Nanobody swaps against the ethyl tert-butyl ether degradation protein EthD

EthD target: MAAICIMYPAGAFNLKYFLNNHMPLVQDTWGSEGLESWEAIQLSPGVPYMLQLVLKFEKMQQWDAASTGPNANKVFDDIANFCSVQPEIMRGTIRDSHRTTLKEKKIFGS

Starting nanobody, numbered sequentially along the chain: QVQLQESGGGLVQAGGSLRLSCAASGNTSSIYVLGWYRQAPGKEREFVAAINYFGSTRYADSVKGRFTISRDNAKNTVYLQMNSLKPEDTAVYYCASEDGDYWGQGTQVTVSS

Every structure and binding outcome here was computed, and none was measured in an experiment.

Candidate 1. Y32V replaced a CDR1 tyrosine that lay against the target's F76, D77 and Q86, hydrogen bonded to Q86 and made a backbone hydrogen bond with N73. The swap was predicted to be strongly damaging, and the starting design remained the current lead. No reliable binding arrangement emerged. Valine is short and has no hydroxyl, so it probably could supply neither the ring's broad packing nor its polar contact.

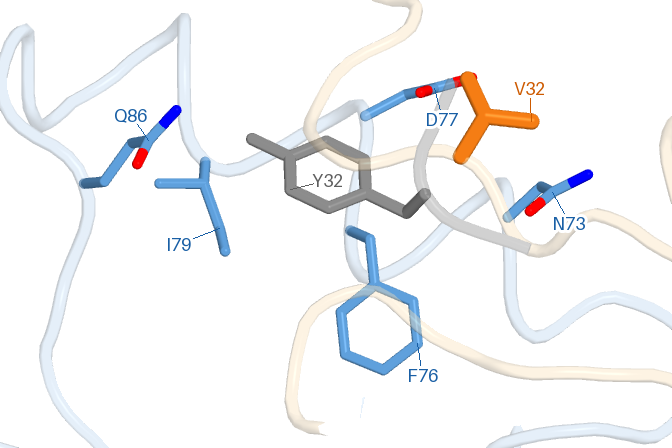
Y32V with target N73, F76, D77, I79 and Q86, with the old side chain gray, the new one orange and target residues blue. Here and below, any dashes link polar atoms that lie close in one sampled model; the text goes by what most predictions agree on, which may be fewer bonds.

Candidate 2. S29D put a negative charge in CDR1, where serine only grazed the target's Q86. Predicted binding was reduced, and the swap was dropped. The model could not place this nanobody with confidence, a result that so faint a starting contact does not explain.

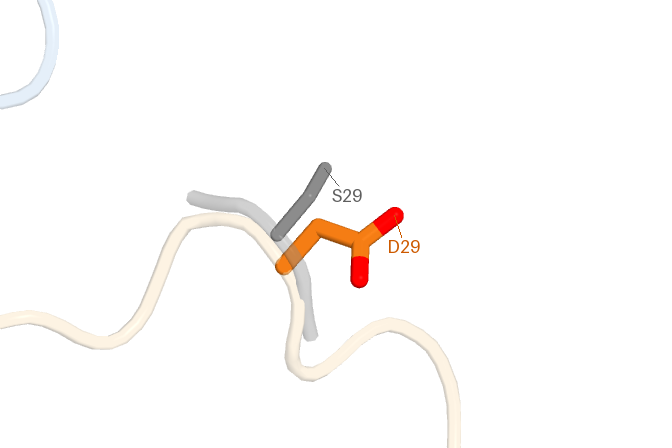
S29D, with no target residue near enough to be drawn.

Candidate 3. D99L exchanged a CDR3 aspartate, in faint contact with the target's N73, for leucine. This candidate was predicted to bind much worse and was set aside. Its placement on the target was uncertain. A hydrophobic side chain may be a poor neighbor for the polar amide of N73, or the aspartate may have helped shape the loop.

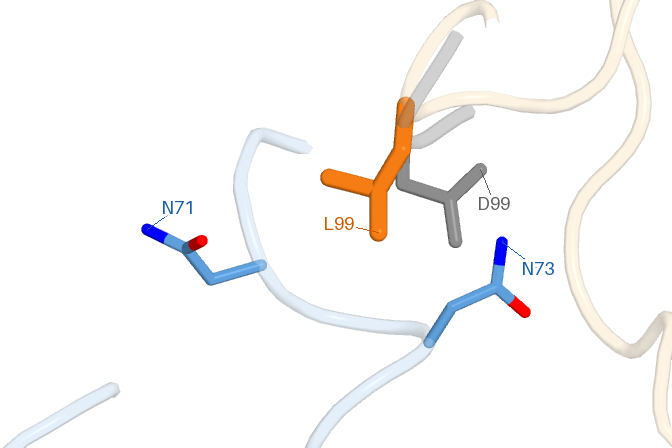
D99L beside target N71 and N73.

Candidate 4. S30R lengthened a CDR1 residue that just reached the target's D77. The swap was predicted to be beneficial and became part of the current lead. Arginine brushed both N73 and D77 on the target helix. Its positive charge may complement the acidic D77, although no salt bridge appeared.

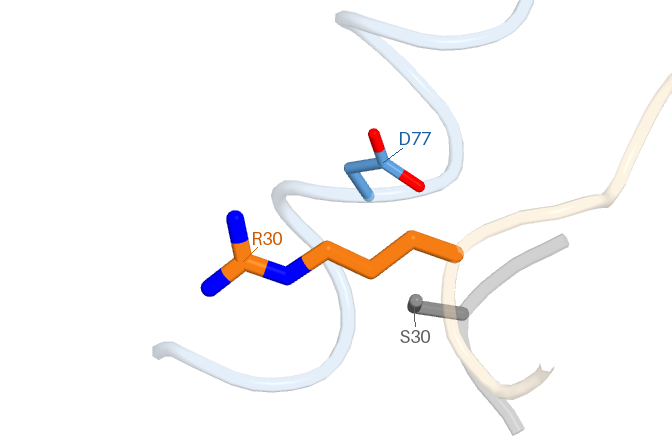
S30R beside target D77.

Candidate 5. R58N shortened a CDR2 arginine that rested on the target's A65 and hydrogen bonded to both the backbone and side chain of T68. It was predicted to destabilize the complex, so R58 stayed. Asparagine made only glancing contact with target D64, A65 and T68. The loss of the bonds to T68 was the likely cost in this background.

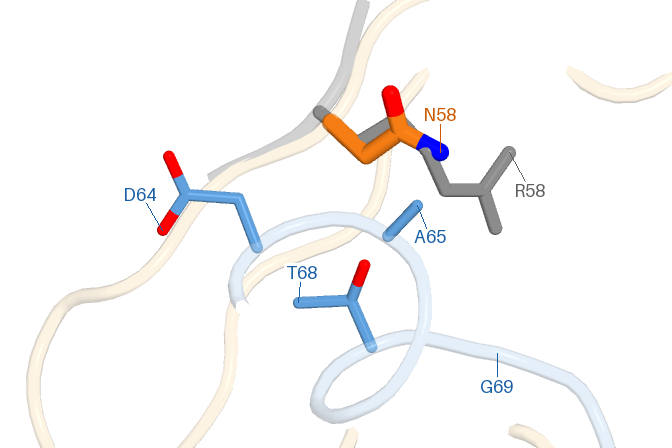
R58N with target D64, A65, T68 and G69.

Candidate 6. N52E altered a CDR2 asparagine that hydrogen bonded to the backbone and side chain of the target's S67 and sat against T68. Predicted binding was sharply reduced, and the current lead was retained. No dependable pose was found. Glutamate is longer, charged and unable to donate hydrogen bonds as an amide does, so it probably could not reproduce the fit to S67.

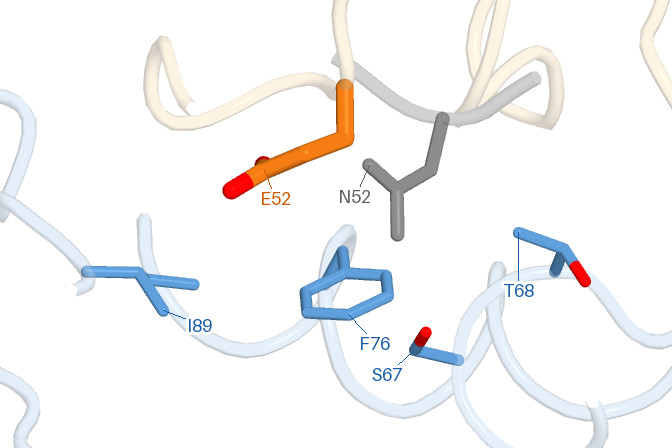
N52E with target S67, T68, F76 and I89.

Candidate 7. E98W introduced tryptophan in CDR3, where glutamate lay over the target's G69 and P70. The change was predicted to be highly deleterious and was discarded. The modelled complex had no well-defined arrangement. A wide, rigid indole may be hard to accommodate against this target loop.

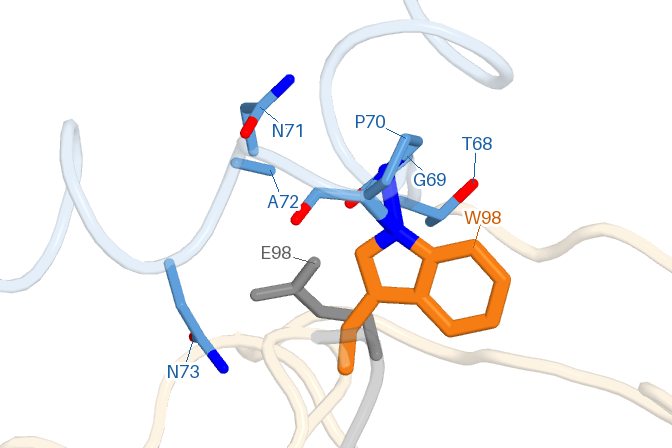
E98W beside the target stretch from T68 to N73.

Candidate 8. D99V placed a branched hydrocarbon side chain in CDR3, where aspartate lightly touched the target's P70 and N73. This candidate was predicted to bind far worse than the current lead and was not kept. Valine did pack against N73, so closer contact alone was not enough. Together with D99L, this suggested that the position needs polarity or charge more than hydrophobic surface.

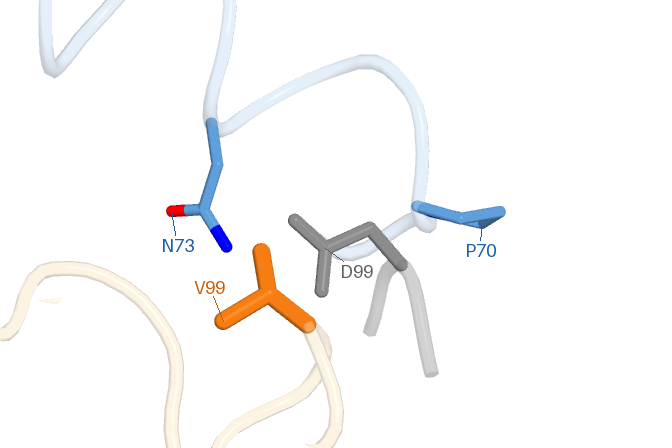
D99V beside target P70 and N73.

Candidate 9. F54S removed a CDR2 ring that nestled against the target's F76, P87 and I89. The swap was predicted to destabilize the complex severely, and F54 was retained. The model gave no trustworthy placement. Those target residues form a hydrophobic patch, which a small polar serine would probably leave uncovered.

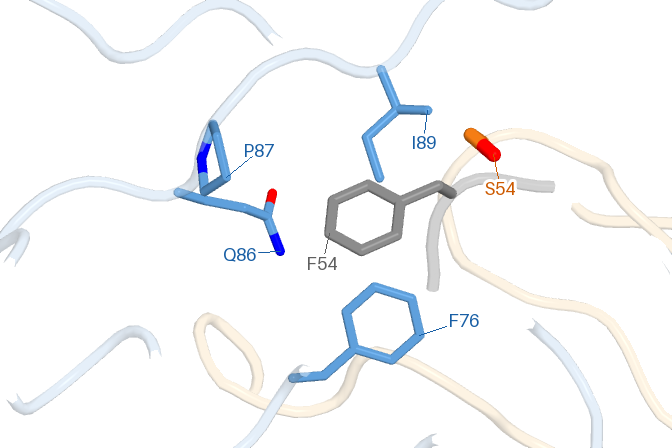
F54S with target F76, Q86, P87 and I89.

Candidate 10. I31V trimmed a CDR1 isoleucine that skimmed the target's N73. Predicted binding was essentially unchanged, and the current lead stood. Valine had no persistent target contact, and the backbone hydrogen bond between binder Y32 and target N73 disappeared. Neither loss appeared to matter much here.

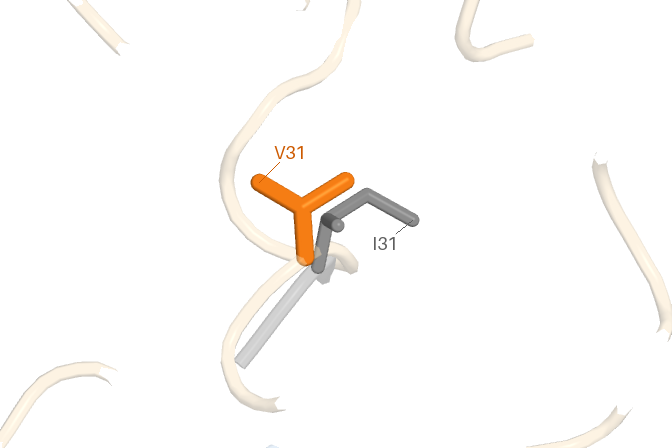
I31V, with no target residue within drawing range.

Candidate 11. N52L substituted leucine for the CDR2 asparagine that hydrogen bonded to the target's S67 and packed against T68. It was predicted to be very damaging and was rejected. No convincing pose resulted. Leucine has a similar shape but no polar side-chain atoms. Taken with N52E, this pointed to a need for the short, neutral amide.

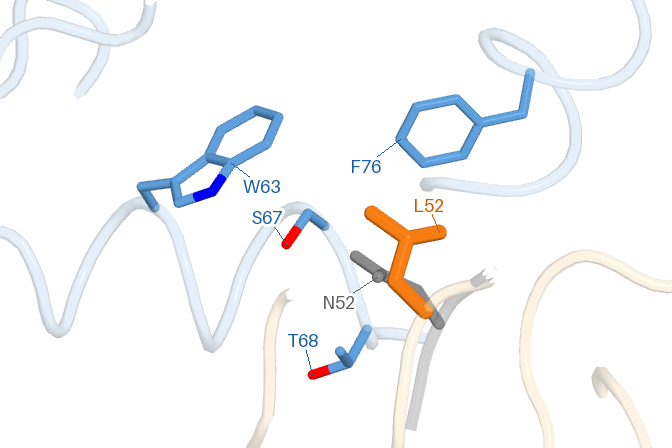
N52L with target W63, S67, T68 and F76.

Candidate 12. E98R reversed the charge of the CDR3 residue lying on the target's G69 and P70. Predicted binding was improved, and the current lead became S30R/E98R. Arginine kept that packing and added a hydrogen bond to the backbone of target T68, while binder R58 lost its bonds to T68. A flexible hydrogen-bond donor probably suits this site, since glutamate cannot donate to a backbone carbonyl and tryptophan is far less adaptable.

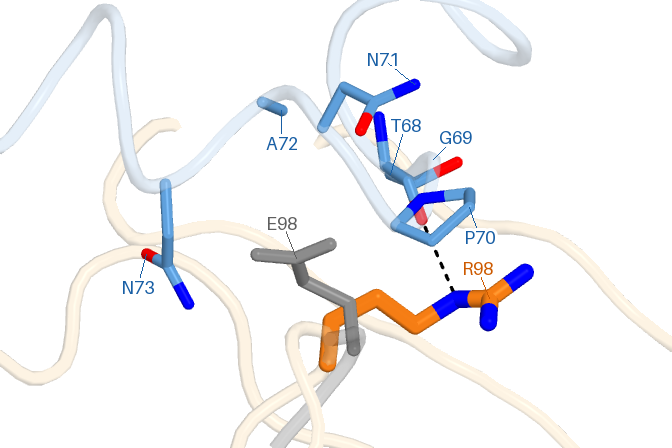
E98R with target T68, G69, P70, N71, A72 and N73.

Candidate 13. F54Y added a hydroxyl to the CDR2 ring seated on the target's F76, P87 and I89. Predicted binding was greatly reduced, so phenylalanine stayed. Tyrosine still met F76 and I89 and formed a hydrogen bond to target Q86, but it no longer packed on P87. The hydroxyl may have shifted the ring off its best seat. As with serine, a polar group seemed ill suited to this patch.

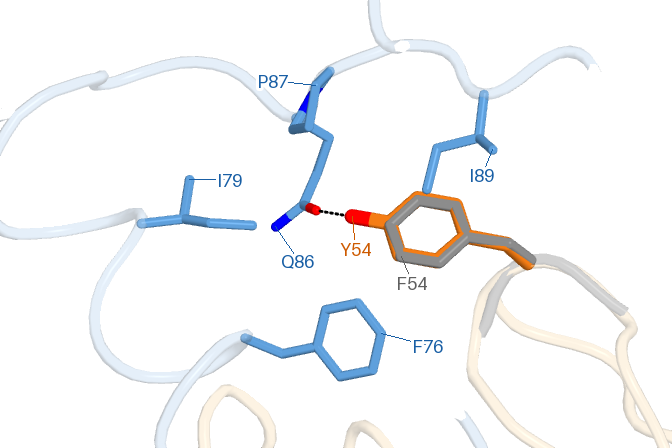
F54Y with target F76, I79, Q86, P87 and I89.

Candidate 14. R58N was applied to the current lead, in which this CDR2 arginine only grazed the target's A65 and T68. The swap was predicted to be strongly advantageous and was carried forward. Asparagine again made faint contact with target D64, A65 and T68. Elsewhere, binder D99 gained a hydrogen bond to target N73, while binder S56 lost its bond and packing with D64. The only sequence difference from candidate 5 was E98R. With R98 already bonded to T68, R58 probably had little left to offer, and removing it may have eased crowding or repulsion between the arginines.

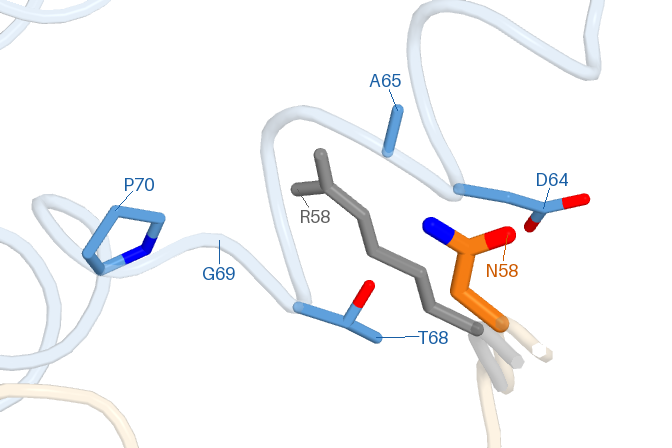
R58N with target D64, A65, T68, G69 and P70.

Candidate 15. I31L moved the branch point of the CDR1 side chain that brushed the target's N73. The swap was predicted to be neutral and was not adopted. Leucine touched N73 just as lightly, and binder R30 gained packing against target D77. Along with I31V, this suggested a peripheral position that accepts similar aliphatic residues.

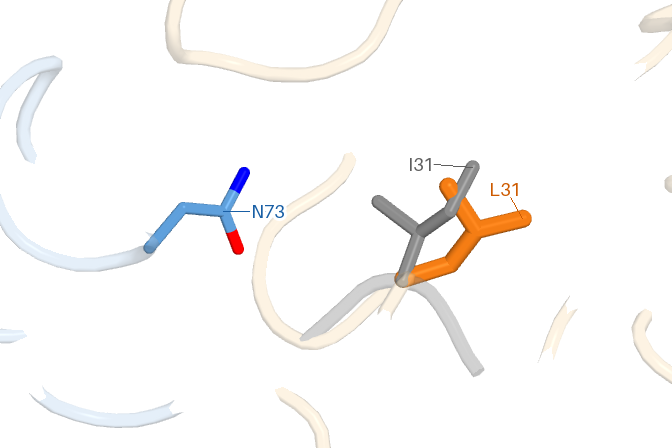
I31L beside target N73.

Candidate 16. S56T added a methyl group to a CDR2 serine that hydrogen bonded to the target's W63. It was predicted to be tolerated without a clear gain, so the current lead kept serine. Threonine lost the W63 bond and instead rested against target D64 and T68. The new packing may have roughly offset the lost bond.

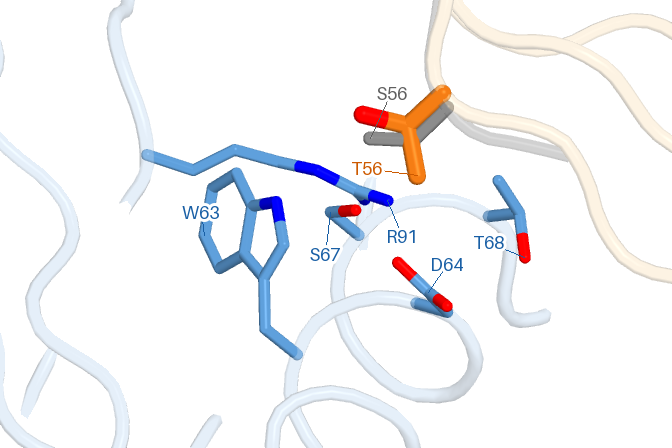
S56T with target W63, D64, S67, T68 and R91.

Candidate 17. A50S gave a hydroxyl to a CDR2 alanine in marginal contact with the target's T68. This candidate was predicted to bind worse, and A50 was retained. Serine hydrogen bonded to the backbone and side chain of T68, and binder S56 regained its bond to target D64. These added contacts do not explain the outcome, though stripping water from a new polar group may have cost more than the bonds returned.

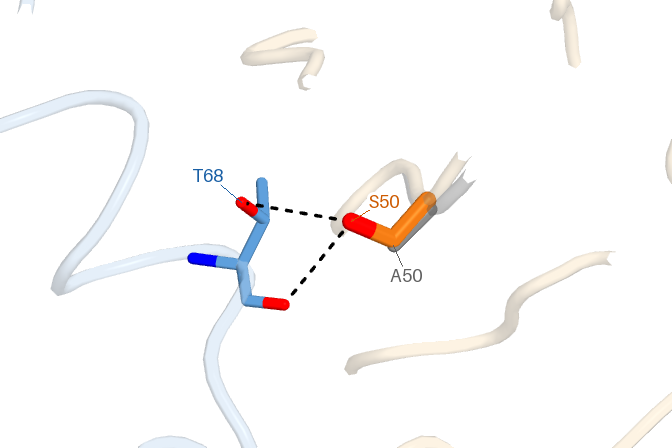
A50S beside target T68.

The best design overall was S30R/R58N/E98R, which had a confidently modelled interface and was predicted to bind far better than the starting nanobody.

Its sequence: QVQLQESGGGLVQAGGSLRLSCAASGNTSRIYVLGWYRQAPGKEREFVAAINYFGSTNYADSVKGRFTISRDNAKNTVYLQMNSLKPEDTAVYYCASRDGDYWGQGTQVTVSS

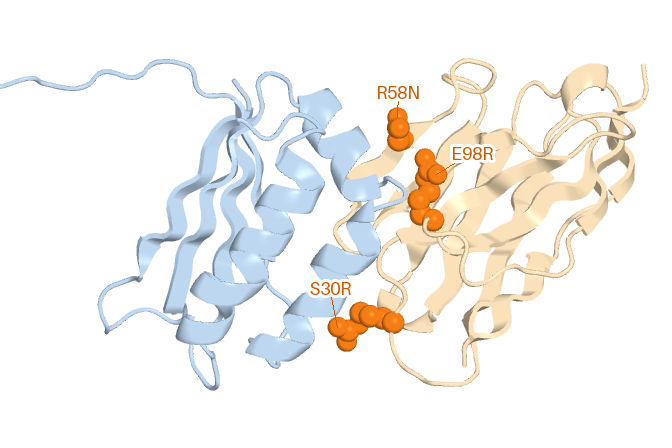
The whole final complex, with the target pale blue, the binder pale orange and the side chains that differ from the start as orange spheres.

The predictions favored an interface built on aromatic packing and well-placed polar groups. Binder Y32 covered target F76, D77 and Q86, and a plain phenyl ring at binder position 54 suited the hydrophobic F76, P87 and I89. Binder V33 and Y53 added packing, though neither was varied. Target S67 was best served by the short amide of binder N52, and target N73 by the polar D99.

Arginine was favored at binder position 98, where it bonded to the T68 backbone and lay over G69 and P70. It was also favored at position 30, which ended up against target Q86. Asparagine at binder position 58 was preferred only once R98 was present, so those positions should be chosen together. Positions 31 and 56 tolerated conservative swaps.

The predictions argued against shrinking binder Y32, putting serine or tyrosine at 54, replacing the amide at 52, and placing tryptophan at 98, hydrophobic residues at 99 or aspartate at 29. Extra hydrogen bonds were no guarantee of improvement, since both F54Y and A50S gained them and were predicted to bind worse.